Scientist: The target is a bacterial carboxypeptidase regulatory-like domain-containing protein: MTRKPHIISGHVHEPNGRPAVGARIYFLAAPVAVADMALVTDQHGQFTLPAPASGTYQLGCTADGFAPATVTVDVAEEDARVEIELRR

The starting binder is a nanobody, numbered sequentially along its chain: QVQLVESGGGLVQPGGSLRLSCAASGFTSAPTIMNWYRQVPGQGLEWVTSIESEGFTSYADSVKGRFTVSRDNPKSTVSLQMNSLKPEDTGVYYCMALEFGRGLTEHWGQGTQVTVSS

This is the structural model for those sequences.
């Protein structure tokens, strides 16, 4: 059976709890080469990105009206989940 | 060694304009996210605007429509055009960069003073 690549799934929300629609997610660090393109959250504030290797990923998040946020995500044997709260 | 140097601050009357510049050096690649913050008298450090390597921009509500951030990646500079300045915009403006390969490390400039006074 072909091993499924891991994913990082995440949710971005505003301080009031509303989903952050159209927020942009950047890699700041990764264990292997990754695309230098932003991912964009959907209408529910959700994003999914492939994590081609186990290791530590660091992400930046921007959204209009909010200061940039950063988060560290460790990917090991399972898919990773992350919650990002934006701040003004 | 990584350095950010702000310039272009000064004294201006309300309603006036200034253009700030942030020159970046010592990075191995273009910073992924470039930011402007300001230290307003009597308040803490306030985020003003961000610009991504692909050119997308984000603005604090207090400056939206009045300030425009831009970047010139070949020259490793970021500019902040500030129009319709108000006394509330007075402060020390700092450039901050996040760069791929440097993780969560924030690189800060020394700041440039902007004073809006009648």

Where do they meet?

Colleague: The site spans target strands carrying R24, Y26, L28 and T62, and loops including A30 to D36 and D64 to P68. The binder brings all three CDRs and some framework against it. All structures and binding effects here are computed, not measured.

Scientist: If we introduce G101K in the binder's CDR3, should we expect an improvement?

Colleague: No, expect a decline. The glycine's backbone hydrogen-bonds to that of target L28. Lysine finds no stable contact, and binder F100 leaves target F27. The loop may need glycine's flexibility.

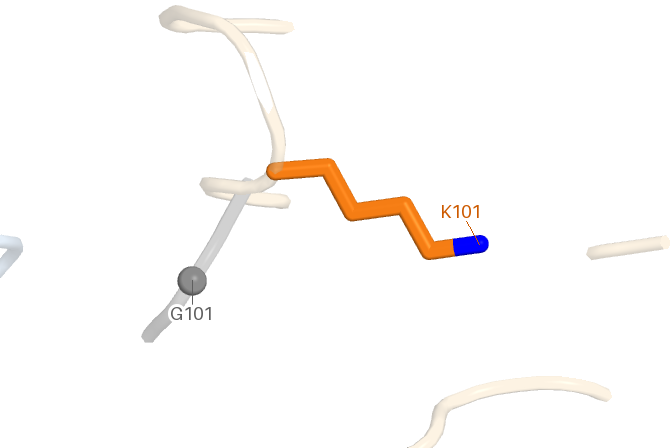
G101K, with the old binder overlaid on the new pose: old side chains are gray, new ones orange and target residues blue, though none is near enough to draw here. Only one of the repeated predictions is pictured each time, with dashes for its possible hydrogen bonds; the text goes by what most predictions agree on, which may be fewer bonds.

Scientist: Does binding get worse or better with S53D in CDR2?

Colleague: Worse, most likely. The serine only grazes target Y26 and D36. Aspartate puts a negative charge beside D36, and the two probably repel.

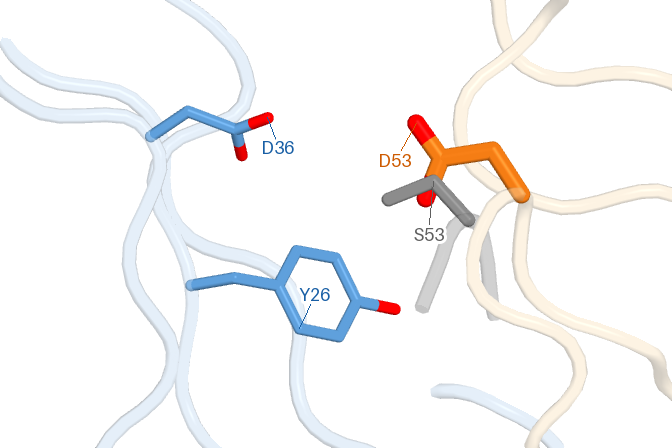
S53D beside target Y26 and D36.

Scientist: Should F100I in CDR3 bind worse than the working design?

Colleague: No, it should bind about the same. Phenylalanine rests against target F27, L28 and V34, while isoleucine keeps only L28. New backbone hydrogen bonds from binder R102 and G103 to L28 may compensate.

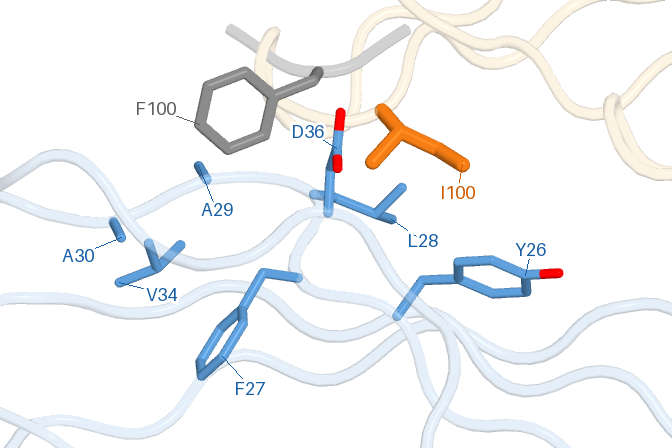
F100I with target F27, L28, V34 and their neighbours.

Scientist: Would E54D in CDR2 make the binder better?

Colleague: Probably not; it looks unchanged. Either acid forms a salt bridge with target R24, so length seems to matter little. We still have the starting design.

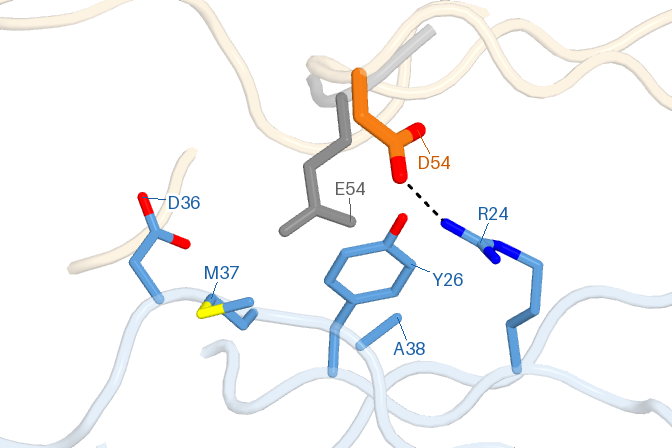
E54D near target R24, Y26 and D36.

Scientist: With G103K in CDR3, should we expect an improvement?

Colleague: Yes, improvement is expected, and this becomes the working design. Like glycine, lysine merely brushes target A29 and Q58. The gains lie nearby: binder F100 packs against target A30, G101 makes a backbone hydrogen bond to it, and binder L104 reaches target L28. The replacement may help by reseating the loop.

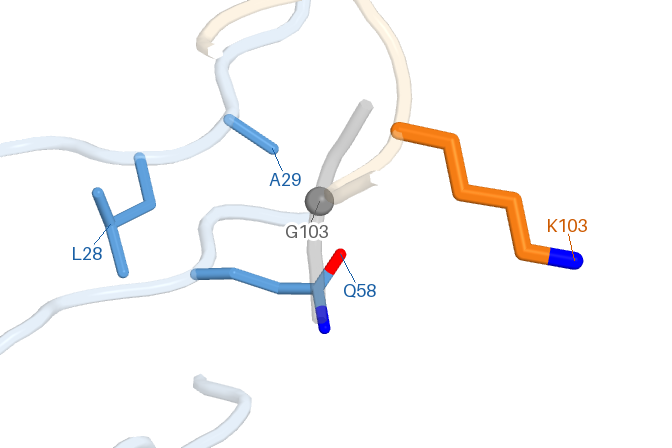
G103K near target L28, A29 and Q58.

Scientist: Is binding worse or better with T32A in CDR1?

Colleague: Worse, most likely. Threonine nestles against target Y26 and L28, whereas alanine hardly reaches L28. It seems too small to fill that space.

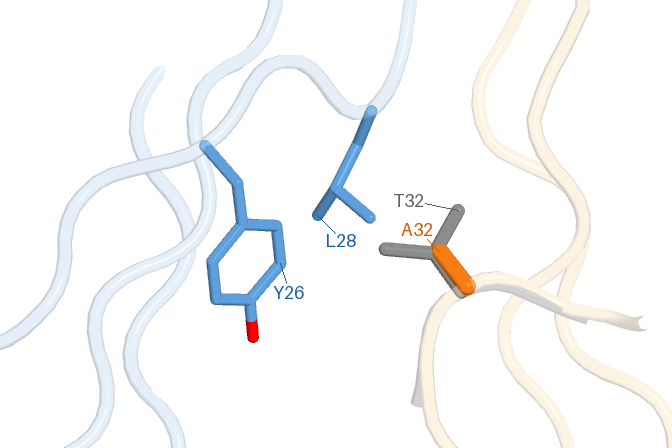
T32A beside target Y26 and L28.

Scientist: Should N35W, also in CDR1, bind worse than the working design?

Colleague: Yes, it is predicted to be far worse. Asparagine just skims target P68, and with tryptophan the binder cannot be placed reliably. The large ring may not fit, though there are no trustworthy contacts to confirm that.

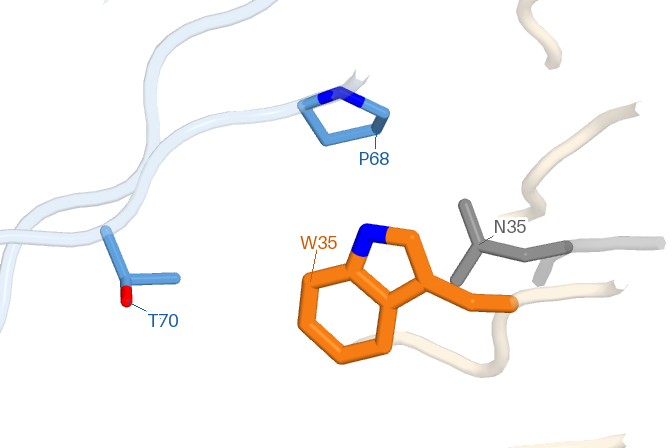
N35W near target P68 and T70.

Scientist: Would F100W make the binder better?

Colleague: Probably not; it looks worse. Phenylalanine now lies along target F27 through A30 and against V34. Tryptophan retains only L28, and binder G101 loses its backbone bond to A30. Since the smaller isoleucine is tolerated in the starting design, excess bulk is the likely problem.

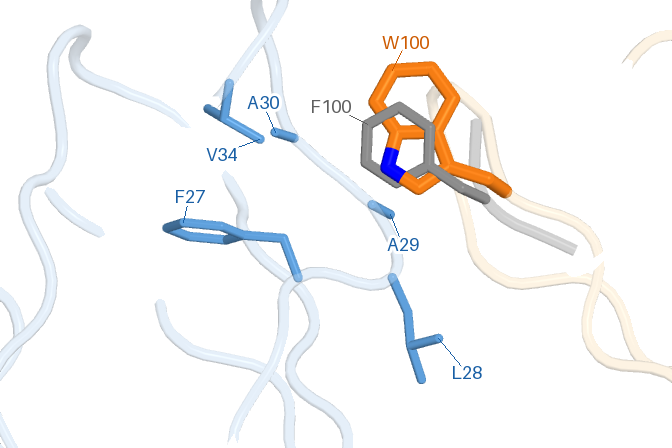
F100W with target F27 through A30 and V34.

Scientist: If we introduce Y59F in CDR2, should the binder improve?

Colleague: No, expect no meaningful change. Both residues hydrogen-bond to target D64 and G65 through their backbone, so the tyrosine hydroxyl appears dispensable.

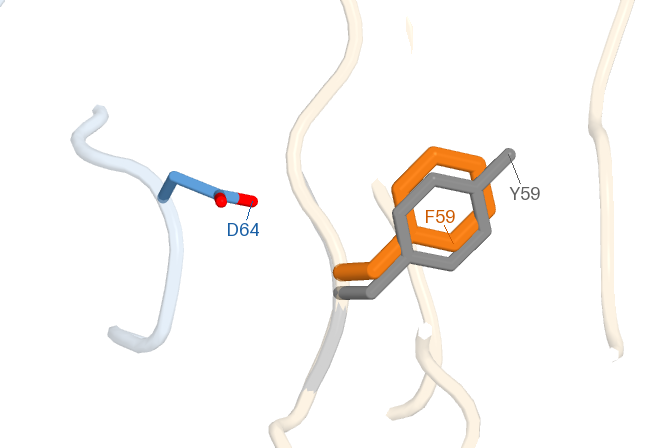
Y59F beside target D64.

Scientist: Does E54T make binding worse or better?

Colleague: Much better, most likely, and it joins G103K in the working design. Before this replacement, the glutamate has already lost its bridge to target R24 and only grazes Y26 and D36 through A38. Threonine packs against Y26 and hydrogen-bonds to it, while binder S53 gains a hydrogen bond to D36. A compact, neutral hydroxyl side chain probably suits this spot near D36 better than either acid.

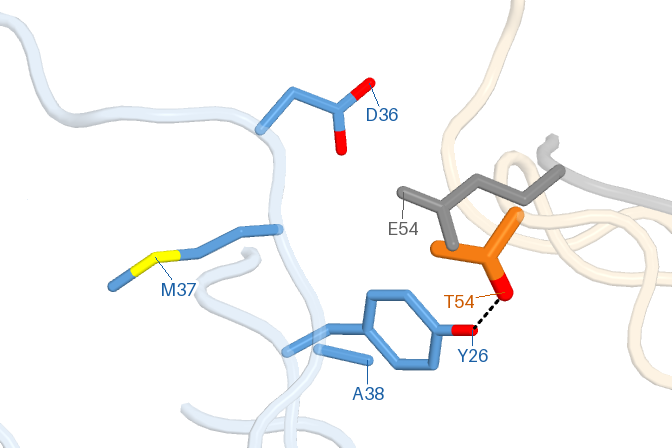
E54T with target Y26, D36, M37 and A38.

Scientist: Should E52D in CDR2 bind worse than that design?

Colleague: Yes, the prediction is worse. Glutamate forms a salt bridge with target R24 and both packs and hydrogen-bonds with Y26 and T62. Aspartate keeps R24 and Y26 but loses T62, and binder S53 and T54 lose their hydrogen bonds. The shorter reach seems to unsettle the loop.

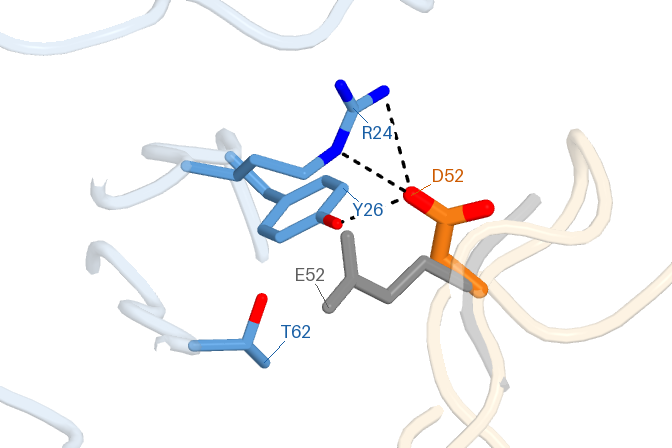
E52D among target R24, Y26 and T62.

Scientist: Would R102L in CDR3 make the binder better?

Colleague: Probably not; it looks unchanged. Arginine lightly touches target A29 through P31. Leucine settles against P31, but that contact apparently adds little.

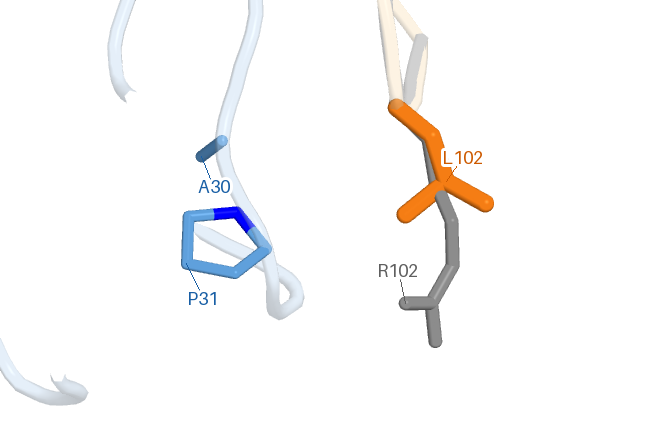
R102L near target A30 and P31.

Scientist: If we introduce S53A, should we expect an improvement?

Colleague: No, expect a large decline. Alanine lacks the hydroxyl that bonds to target D36, and binder T54 stops packing against target Y26. Together with the aspartate result, this suggests the position needs a hydrogen-bond donor.

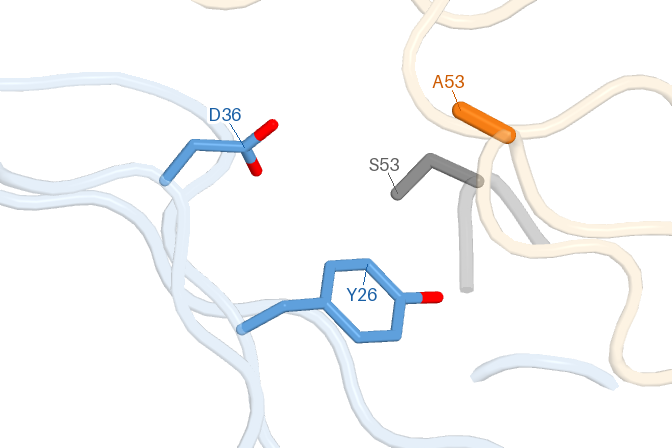
S53A beside target Y26 and D36.

Scientist: Is binding worse or better with S58K in CDR2?

Colleague: Much worse, most likely. In the working design, serine hydrogen-bonds to target R24. Lysine gives that up and lies against target T62, A63 and D64. A long, positive side chain may fit poorly so near the arginine.

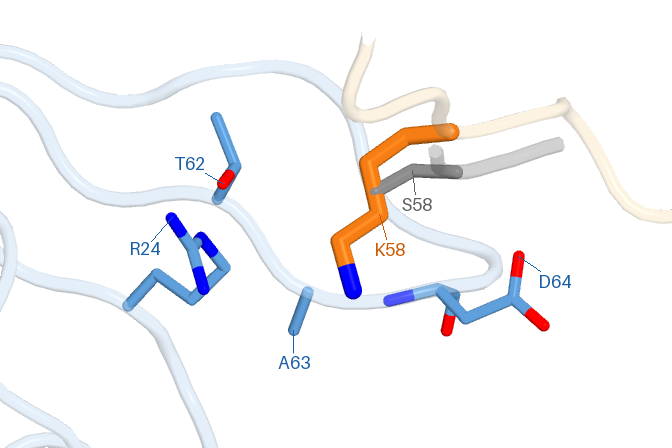
S58K with target R24, T62, A63 and D64.

Scientist: Should E52M bind worse than the working design?

Colleague: Yes, it should be far worse, and no dependable binding arrangement emerges. Methionine has roughly glutamate's reach but cannot reproduce its polar bonds to target R24, Y26 and T62. Given the aspartate result, both charge and length seem to matter.

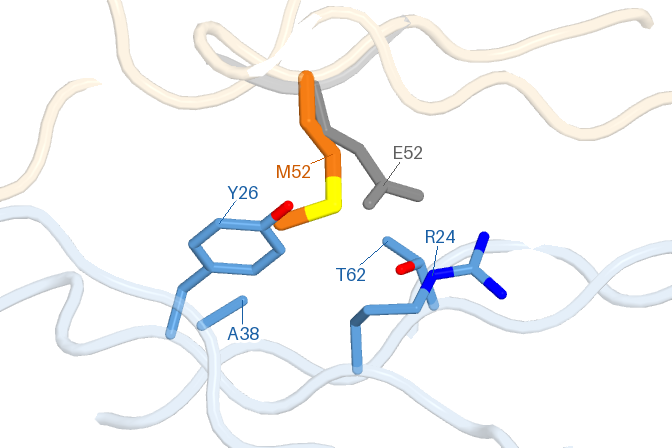
E52M overlaid on the earlier design's pose, with target R24, Y26, A38 and T62.

Scientist: Would E99I in CDR3 make the binder better?

Colleague: Probably not; it looks unchanged. Either side chain makes only glancing contact with target L28, so trading charge for a hydrophobic group seems to matter little.

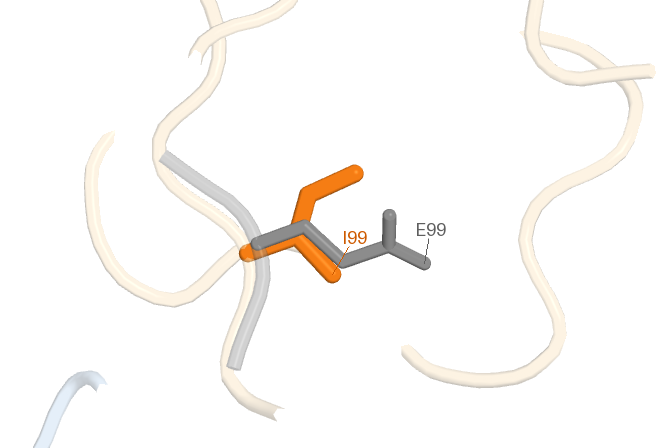
E99I, with no target residue near enough to draw.

Scientist: With S58D, should we expect the binder to improve?

Colleague: No, expect a steep decline. Aspartate might seem a natural partner for target R24, which the serine bonds to, yet the binder's placement becomes uncertain, leaving no contacts to explain why. Since lysine also fares badly, the position probably needs something small and neutral.

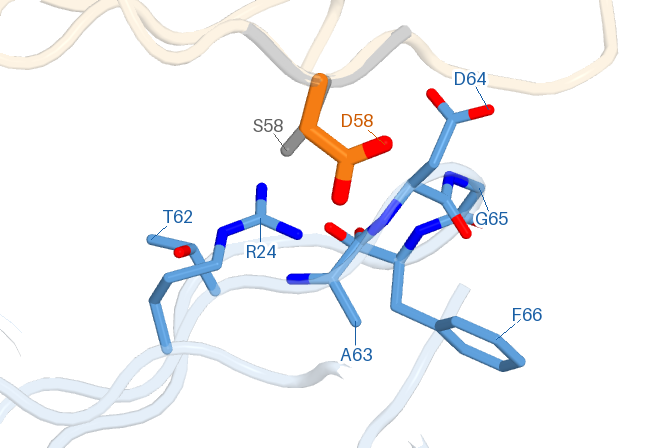
S58D overlaid on the earlier design's pose, with target R24 and T62 through F66.

Scientist: Does binding get worse or better with G101E?

Colleague: Far worse, most likely. Glycine's backbone now bonds to both target L28 and A30, while glutamate holds no lasting contact. Binder E52 and T54 also lose their hydrogen bonds to target Y26. Both charges do poorly here, which points to a need for glycine's small size or flexibility.

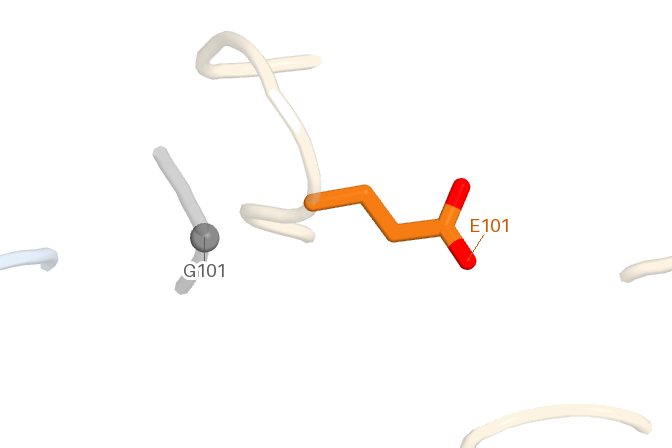
G101E, with the old binder overlaid on the new pose and no target residue near enough to draw.

Scientist: Which design comes out best overall?

Colleague: The one carrying E54T and G103K, predicted to bind far better than the start, with a confidently modelled interface: QVQLVESGGGLVQPGGSLRLSCAASGFTSAPTIMNWYRQVPGQGLEWVTSIESTGFTSYADSVKGRFTVSRDNPKSTVSLQMNSLKPEDTGVYYCMALEFGRKLTEHWGQGTQVTVSS

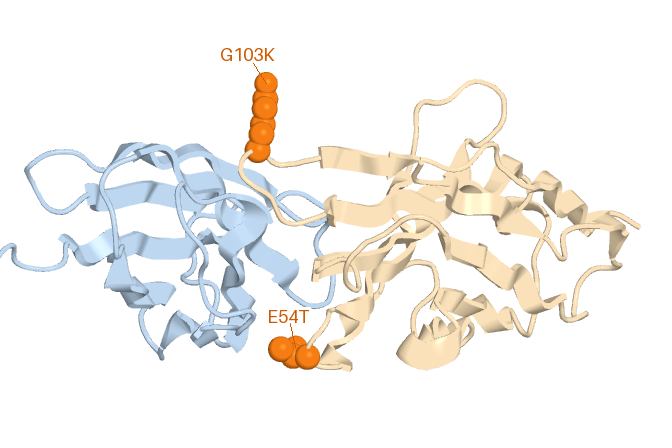
The final complex, with the target pale blue, the binder pale orange and the side chains changed at 54 and 103 as orange spheres.

Scientist: So what does this target want from a binder?

Colleague: The predictions favor a precise polar fit from CDR2. Binder E52 supplies an acid long enough to join target R24, Y26 and T62. Small hydroxyl side chains surround it: S53 for target D36, T54 for Y26 and S58 for R24. Binder T32 adds packing against Y26 and L28.

In CDR3 they favor glycine at 101, pairing with the target backbone at L28 and A30, a moderately sized hydrophobic residue at 100, and lysine over glycine at 103. Binder W47 covers target G65 through P68, and binder D61 and K64 form salt bridges with target R88 and D64 respectively, though no trial tests these. Positions 59, 99 and 102 tolerate the replacements tried.

The predictions argue against tryptophan at 35 or 100, charge at 58 or 101, an acid at 53, alanine at 32 or 53, and shortening or neutralizing E52.